# Side-chain changes at the interface between a nanobody and a CopC domain

The starting design was a 112-residue nanobody modelled against a CopC domain-containing protein from Sphingomonadaceae. All structures were computed, and every change in binding reflects a model's assessment of the interface, not a measurement.

Target: MPAATELTYSFPGAGTIEREPVPFVQLGFGGAVDMVTVSIIEPDNTQTELYNAATDLVPMKTNAMFAITLPTSLDAPGNYRISYTITVPGKGTTAETKSGAFSFTIDLPRQPAADTPEQGKTSKAD

Starting nanobody: EVQLVESGGGLVQAGGSLRLSCVASGIISSGTLLAWYRQPPGNERDWVATIYKSYTVYADSVKGRFTVSRDNAKNTLYLQMNSLEPEDTATYYCWDNKNNIWGQGTLVTVSS

Predicted structure:
């Protein structure tokens, strides 16, 4: 059984190669946690904070799964790293902070002109 | 003020199938990230599946057995559940990421 603070799932999957633009990231844990921060490091080494509970006007609620939609889909080829910090909810002064990260690669042979797949992705909902 | 209402739950034998629906009172679009969760009796809510634009992702425990889809014209999210197992017994909820809201849930009971 995974600990509540263990990352048990991500999208993109850890170590995967993505062949379509990435429009959101998702983090899943063994149990409910409080998300504190999420950051992304892009192939050019730019680091961007995607979420910070201390500064966000509407902090994320306690959950086992979190999704962050991206204002512009990620499509630059190369390696990406998602870093996060969480705490265990409901423990008052006993809350522990844990950090982690996962990486994925985007392998797009060229930049699409729009958010329409050129390479034939077939799992679309209508 | 969007509201979500789940339906389609019930009692089913192991190996059976059910289709759950989640109807939104407001307009949902392909730009809305929607998800299904479930809460087994005596346990916390577990993530099941997420749909956003053309993308679908699934928890390992349901991959290959469940399919999430949506019909934006009907403001409805679906969960097709096949090859049901007793461990799929739970109250199933839909979640709207944009509005940070949950439905009231629909109970699925899978008997052996």
């Amino acid at each position: 059984m995974p600990a509540a603070t263990e990352l048990t799932y991500s999208f993109p999957g850890a170590g995967t190669i993505e062949r379509e633009p990435v429009p959101f990231v998702q983090l899943g844990f063994g149990g409910a946690v409080d998300m504190v921060t999420v950051s992304i490091i892009e192939p050019d080494n730019t680091q961007t904070e995607l979420y910070n509970a201390a500064t966000d006007l509407v902090p994320m609620k306690t959950n086992a799964m979190f999704a962050i939609t991206l204002p512009t889909s990620l499509d630059a080829p190369g390696n990406y790293r998602i870093s996060y910090t969480i705490t265990v909810p409901g423990k008052g002064t006993t809350a522990e902070t844990k950090s982690g990260a996962f990486s994925f690669t985007i392998d797009l042979p060229r930049q699409p002109a729009a958010d329409t797949p050129e390479q034939g992705k077939t799992s679309k909902a209508d | 003020e969007v509201q979500l209402v789940e339906s389609g739950g019930g009692l089913v034998q192991a190996g059976g199938s059910l289709r759950l629906s989640c109807v939104a009172s407001g307009i949902i679009s392909s730009g809305t990230l929607l998800a299904w969760y479930r809460q087994p009796p005596g346990n916390e809510r577990d993530w099941v599946a997420t749909i956003y634009k053309s993308y679908t992702v699934y928890a390992d425990s349901v991959k290959g057995r469940f399919t999430v889809s949506r019909d934006n014209a009907k403001n409805t999210l679906y969960l097709q559940m096949n090859s049901l197992e007793p461990e799929d017994t739970a109250t199933y909820y839909c979640w709207d990421n944009k509005n940070n809201i949950w439905g009231q849930g629909t109970l699925v009971t899978v008997s052996s």

Residues are numbered sequentially along each chain, without an antibody numbering scheme. The nanobody lay across a largely hydrophobic face of the target's strands. From CDR2, T50 hydrogen-bonded to target Q26, Y52 covered P23, F24 and T69, Y55 touched P23, and V57 met F11. L33 in CDR1 rested against target F24, A67 and T69. Framework residues Y37 and W47 both contacted target M65, with W47 also reaching Y9, while N100 in CDR3 lay against target K61.

Changes always refer to the nanobody, and contact partners to the target. Each variant was built on and compared with the baseline, the most favorable design up to that point.

## L33M

With L33M, predicted binding weakened. Methionine kept leucine's contacts with target F24 and A67 but lost T69. The two residues are similarly hydrophobic, so the branched shape of leucine probably suited this patch better than a flexible, unbranched chain. The starting design remained the baseline.

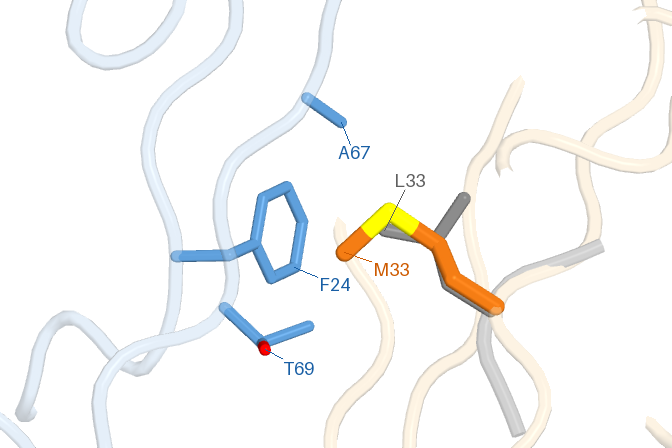
L33M beside target F24, A67 and T69, with the old side chain in gray, the new one in orange and target residues in blue. Throughout, dashed lines are the polar contacts of just the one model drawn; only those that persist from model to model count as bonds in the text.

## Y52K/S54Y

The Y52K/S54Y variant's modelled engagement with the target faded sharply, and no reliable arrangement of the complex emerged. Y52 had covered target P23, F24 and T69, whereas S54 had no consistent partner. A charged lysine may have been poorly suited to that mostly nonpolar patch, although the added bulk at 54 could also have contributed.

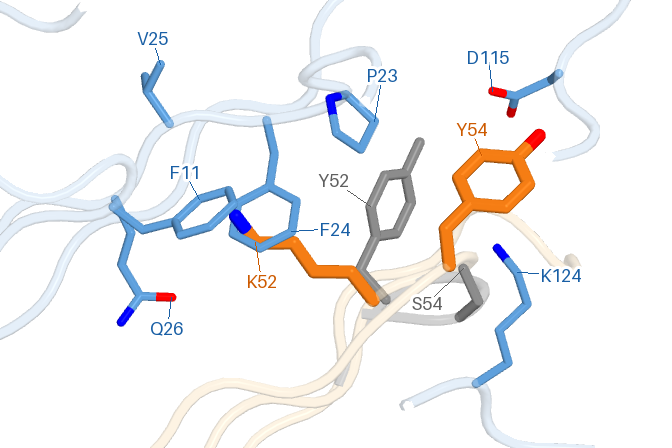
Y52K/S54Y superimposed on the baseline pose, near target F11, P23, F24 and Q26.

## T50L/Y52M

Relative to the baseline, T50L/Y52M seemed to disfavor complex formation in the model, which could not place the nanobody with confidence. Leucine cannot make the hydrogen bond that T50 formed with target Q26, and methionine removed the ring that lay over P23, F24 and T69. Either loss might have been responsible.

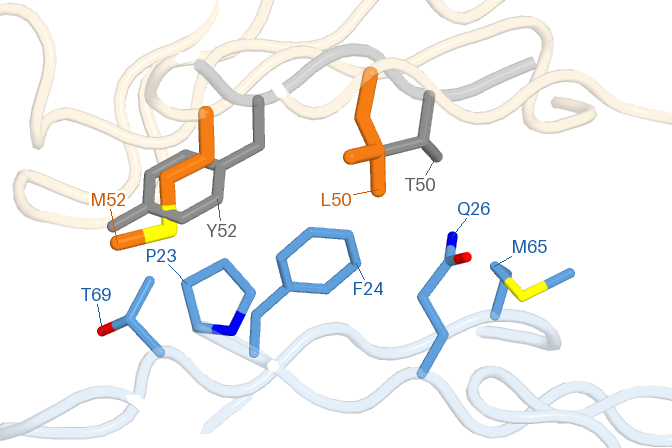
T50L/Y52M with target P23, F24, Q26, M65 and T69.

## Y52V/S54W

As a result of Y52V/S54W, predicted affinity decreased. The shorter valine retained target F24 but not P23 or T69, and the new tryptophan only grazed P21. The nanobody shifted: its Y55 gained target F11, E20 and P21, while L33 lost T69 and Y37 lost M65. The new contacts apparently did not compensate for those given up.

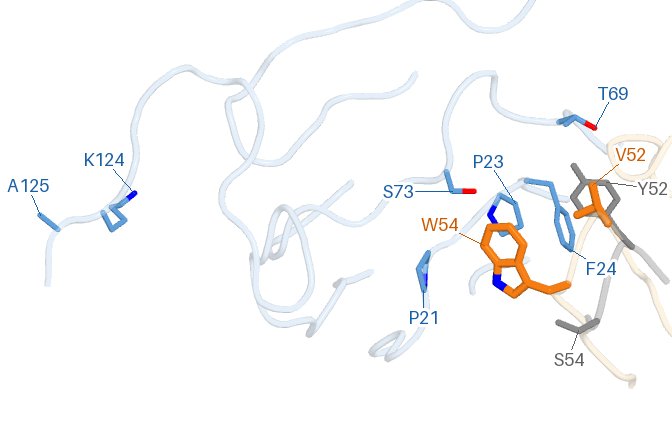
Y52V/S54W with target P21, P23, F24 and T69.

## Y52L/V57G

With Y52L/V57G, predicted binding weakened greatly, and the nanobody's position became uncertain. Leucine kept position 52 hydrophobic, but glycine removed the side chain that had met target F11 and may have loosened the nanobody's backbone. This variant alone could not separate the two effects.

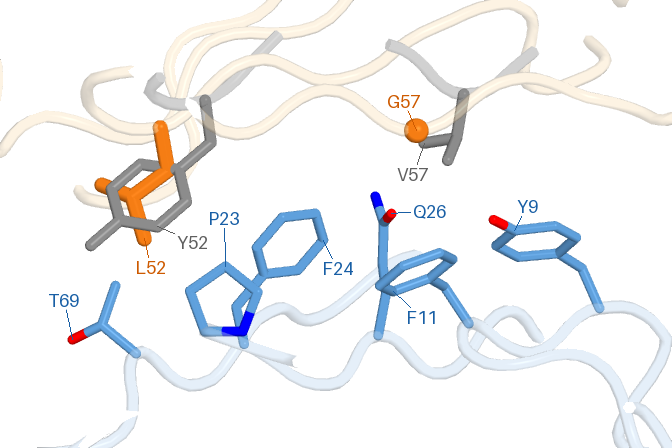
Y52L/V57G with target Y9, F11, P23, F24, Q26 and T69.

## V57I/N99R

The V57I/N99R variant's computed engagement with the target intensified, and it became the baseline. Valine had contacted only target F11, whereas isoleucine, one carbon larger, reached Y9, F11 and F24. Position 99 in CDR3 had no consistent partner before or after. Fuller packing against the aromatic cluster was a plausible explanation, although neither change was tested alone.

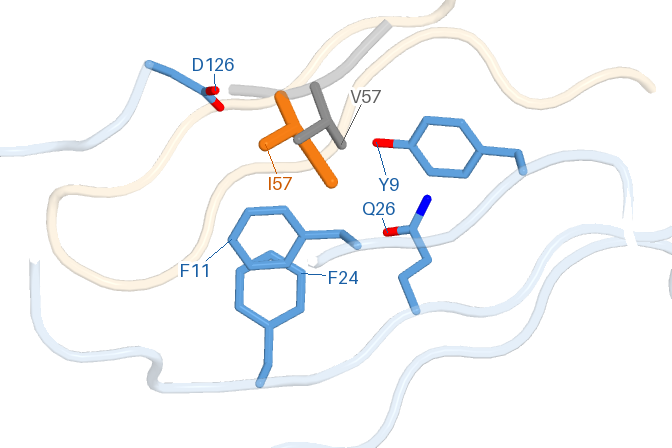
V57I with target Y9, F11, F24 and Q26.

## T50V

Relative to the new baseline, T50V seemed to strongly disfavor complex formation in the model. Valine has nearly the shape of threonine and preserved the contact that T50 now made with target F24, but it could not hydrogen-bond to Q26. Nanobody W47 also lost Q26, and I57 lost F24. Because a methyl group had simply replaced a hydroxyl, the result suggested that this polar contact helped hold the surrounding packing in place.

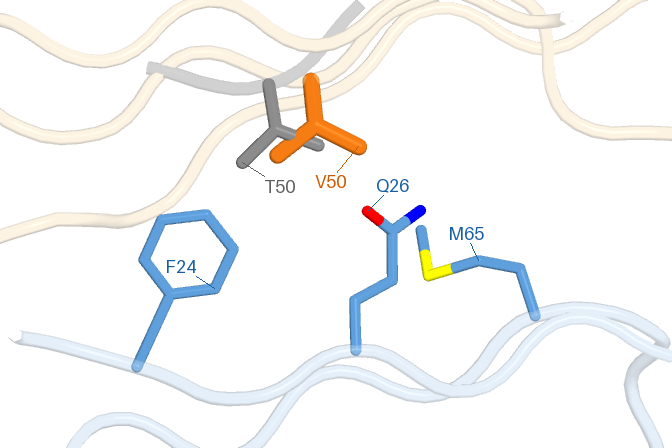
T50V with target F24, Q26 and M65.

## W95F

As a result of W95F, predicted affinity increased, and the change was carried forward. The CDR3 tryptophan had rested against target M65, while the smaller phenylalanine made no consistent contact with the target. The contacts therefore did not explain the gain.

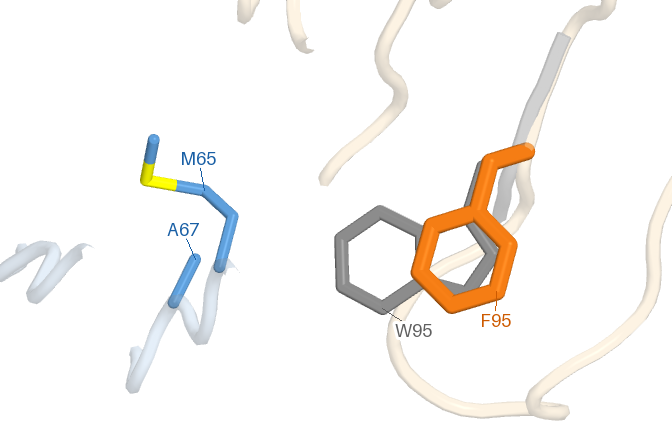
W95F with target M65 and A67.

## T50L

With T50L alone, predicted binding weakened greatly. Like valine, leucine kept target F24 and gave up the hydrogen bond to Q26. Elsewhere, nanobody I57 lost its contact with Q26 and N97 lost its contact with A67. A larger hydrophobic side chain was evidently no substitute for the hydroxyl, and T50 was retained.

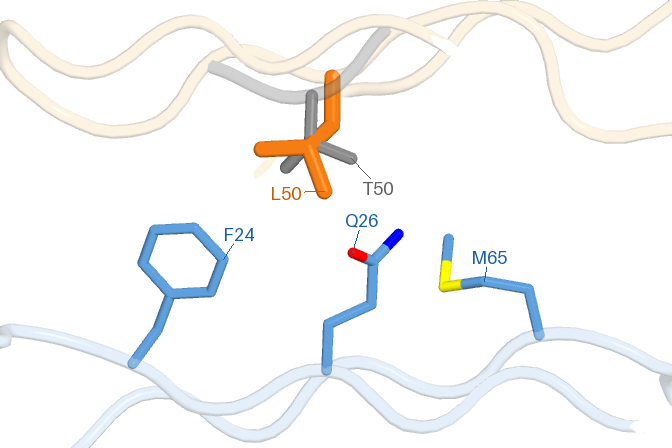
T50L with target F24, Q26 and M65.

## Y52L/N100Q

The Y52L/N100Q variant's modelled engagement with the target intensified, and both changes entered the baseline. Leucine preserved tyrosine's contacts with target P23, F24 and T69, so this patch did not appear to need a ring. The longer glutamine at 100 exchanged K61 for V58 and M60, and nanobody Y37 gained a hydrogen bond to the backbone of target M65. The gain could not be assigned to either change, but the acceptance of L52 here cast suspicion on the glycine in Y52L/V57G.

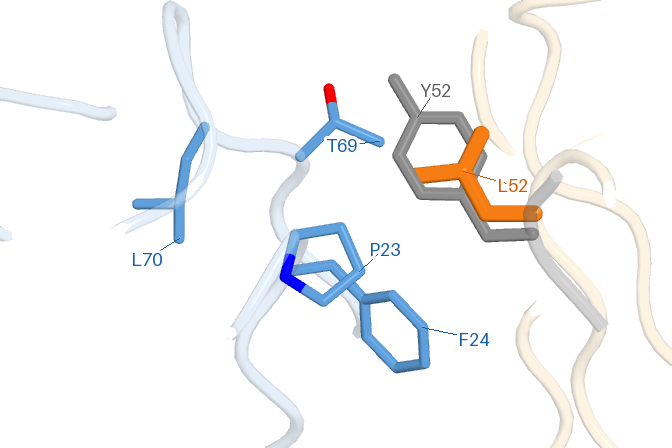
Y52L with target P23, F24, T69 and L70.

## R99L

Relative to the baseline, R99L seemed to leave predicted complex formation unaffected. Both arginine and leucine only brushed target V58, and the hydrogen bond from nanobody Y37 to the M65 backbone disappeared without evident cost. The charge at this peripheral position appeared to matter little. R99 stayed in the baseline.

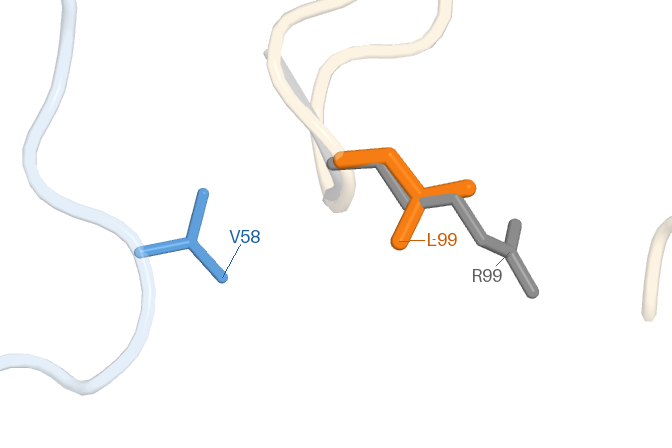
R99L beside target V58.

## L52F/N97K

As a result of L52F/N97K, predicted affinity decreased steeply, leaving no dependable model of the complex. L52 had covered target P23, F24 and T69, and N97 in CDR3 had both touched A67 and hydrogen-bonded to its backbone. Since a ring had been accommodated at 52 earlier, replacing the short amide at 97 with a long, charged chain was the likelier cause.

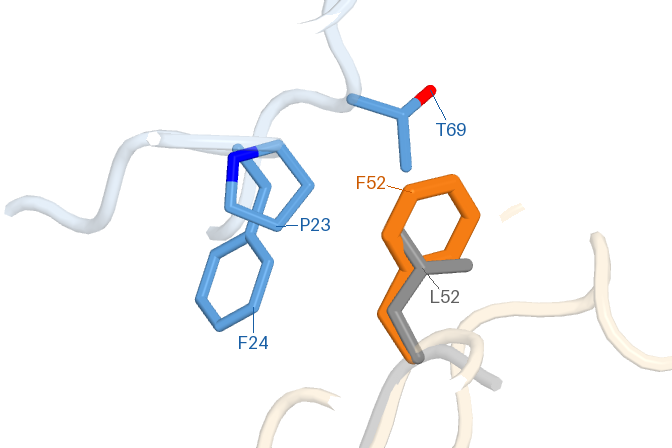
L52F superimposed on the baseline pose, near target P23, F24 and T69.

## L52Y/N97R

With L52Y/N97R, predicted binding weakened greatly, and the binding mode was again unresolved. Tyrosine was the original residue at 52 and had made the same contacts as leucine, which pointed toward arginine at 97. A bulky cation may not fit where asparagine approached the backbone of target A67, although position 97 was never changed alone.

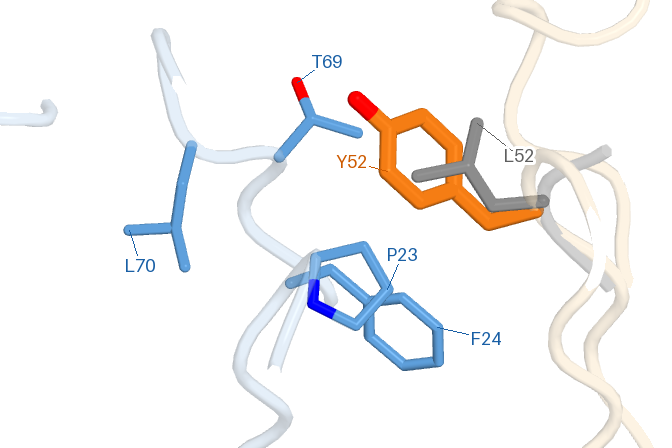
L52Y superimposed on the baseline pose, near target P23, F24, T69 and L70.

## T32D/I57T

The T32D/I57T variant's computed engagement with the target remained steady, and the baseline was kept. Position 32 had no consistent partner in either form. Threonine at 57 retained target F11 and F24 and replaced isoleucine's nonpolar contact with Q26 by a hydrogen bond. Nanobody Y37 gained N63, while W47 lost Q26 and Y55 lost F11 and F24. The new interactions may have offset the lost packing.

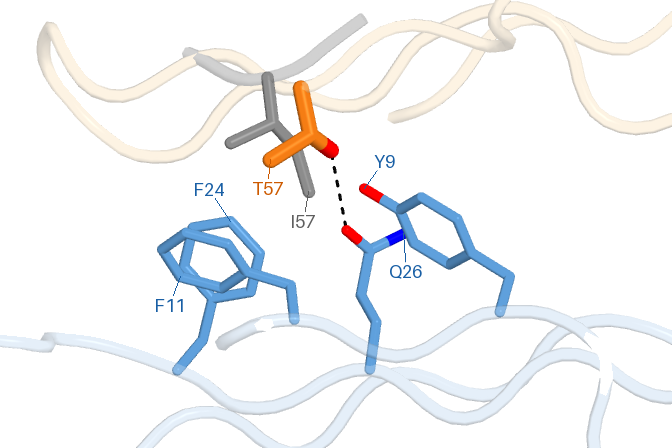
I57T with target Y9, F11, F24 and Q26.

## L52K/I57E

Relative to the baseline, L52K/I57E seemed to disfavor complex formation in the model. Lysine kept target F24 and T69 but lost P23. Glutamate kept F11 and F24, lost Q26 and hydrogen-bonded to Y9. Nanobody T50 packed more closely against Q26, whereas Y55 lost F11 and F24. Stripping water from charged groups on this largely nonpolar surface probably cost more than the new hydrogen bond returned.

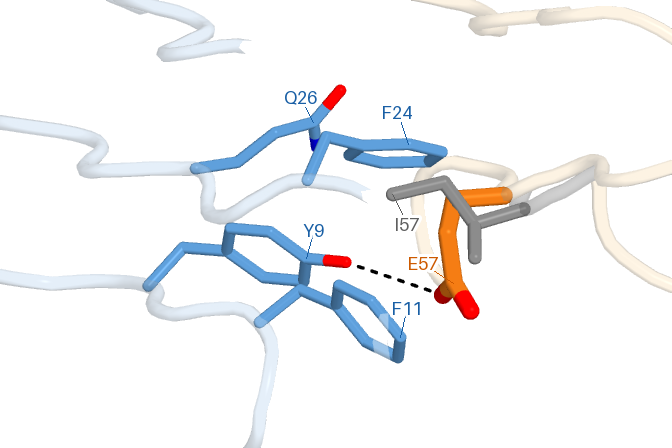
I57E with target Y9, F11, F24 and Q26.

## T50S/L52R

As a result of T50S/L52R, predicted affinity decreased steeply, and the model found no convincing placement. Serine kept a hydroxyl but lacked the methyl group of T50, which had contacted target F24 as well as Q26. Arginine brought a charge to the P23, F24 and T69 patch. Either the hydroxyl alone was insufficient, the arginine was unsuitable, or both.

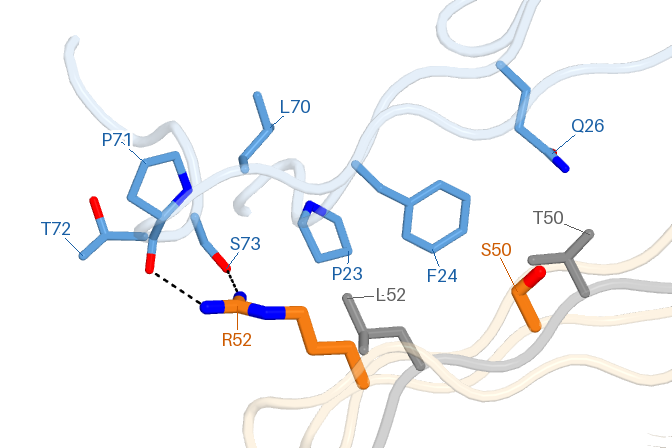
T50S/L52R with target P23, F24, Q26 and L70.

## Y55F/I57T

With Y55F/I57T, predicted binding held steady, and neither change was adopted. Phenylalanine retained tyrosine's contacts with target F11, P23 and F24 but lost E20, including a hydrogen bond. T57 again kept F11 and F24 and hydrogen-bonded to Q26, while nanobody W47 lost Q26. Position 57 thus seemed to accept a small, branched polar residue.

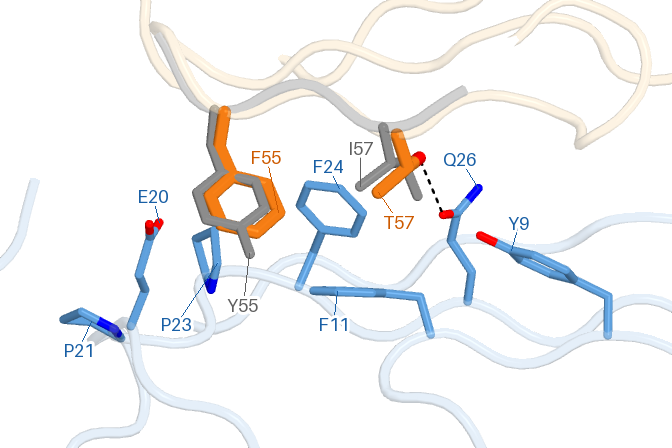
Y55F/I57T with target Y9, F11, E20, P23, F24 and Q26.

## Y55F

The Y55F variant's modelled engagement with the target remained steady. Removing only the hydroxyl abolished the interaction with target E20 and left the ring against F11, P23 and F24. That hydrogen bond therefore appeared dispensable, perhaps because water could readily replace it at a loop glutamate. The baseline kept Y55.

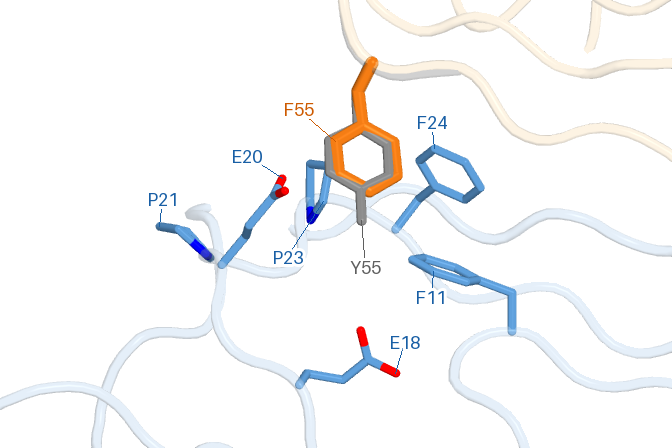
Y55F with target F11, E20, P23 and F24.

## L33F/Y55Q

Relative to the baseline, L33F/Y55Q seemed to strongly disfavor complex formation, and the predicted orientation was unreliable. Phenylalanine may have crowded the site where L33 met target F24, A67 and T69. Glutamine removed the ring that had covered F11, P23 and F24. Both changes affected packing around F24, and their contributions could not be separated.

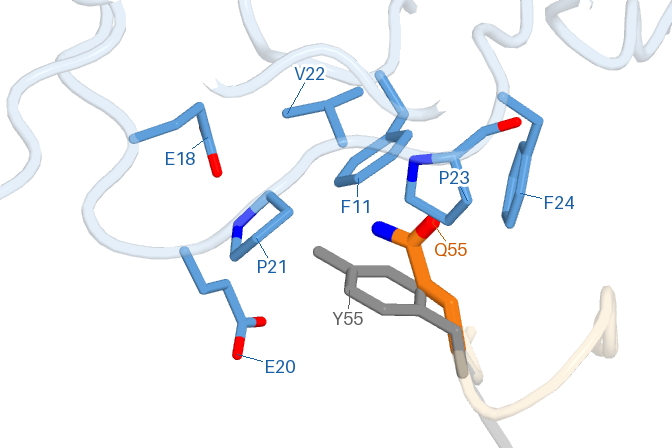
Y55Q superimposed on the baseline pose, near target F11, E20, P23 and F24.

## Final design

The best design overall carried Y52L/V57I/W95F/N99R/N100Q. Its interface was modelled with confidence, and its predicted binding was far better than that of the starting design.

Final nanobody: EVQLVESGGGLVQAGGSLRLSCVASGIISSGTLLAWYRQPPGNERDWVATILKSYTIYADSVKGRFTVSRDNAKNTLYLQMNSLEPEDTATYYCFDNKRQIWGQGTLVTVSS

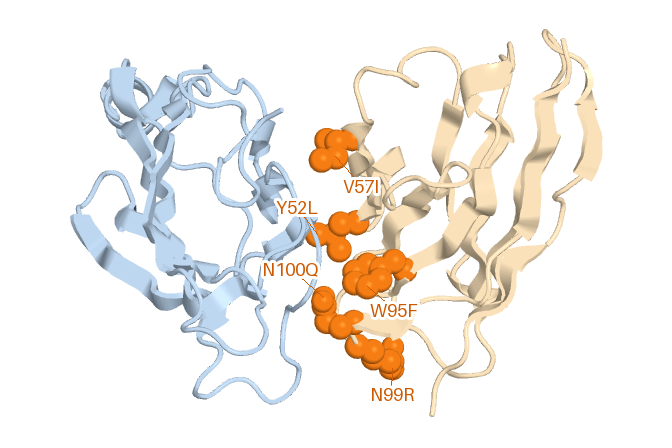
The final complex, with the target in pale blue, the nanobody in pale orange and side chains that differ from the start as orange spheres.

## What the predictions favored

The predictions favored close, uncharged packing around target F24, supplied by nanobody positions 33, 50, 52, 55 and 57. Leucine was preferred to methionine at 33. Position 52 accepted leucine or tyrosine, position 55 either aromatic residue tested, and position 57 a branched side chain such as isoleucine or threonine. Framework Y37 and W47 extended the interface over target M65. The favored CDR3 carried phenylalanine at 95, for reasons the contacts did not reveal, and glutamine at 100, against target V58 and M60.

Hydrogen bonds were not equally valuable. Threonine at 50, bonded to target Q26, was the clearest preference, and asparagine at 97, bonded to the A67 backbone, was probably worth keeping. The bond from Y55 to target E20 appeared expendable, and positions 32 and 99 seemed tolerant.

The predictions argued most directly against purely hydrophobic residues at 50. Paired changes also counted, less conclusively, against charges at 52, 57 or 97, glycine at 57, and a bulky ring at 33 combined with loss of the ring at 55.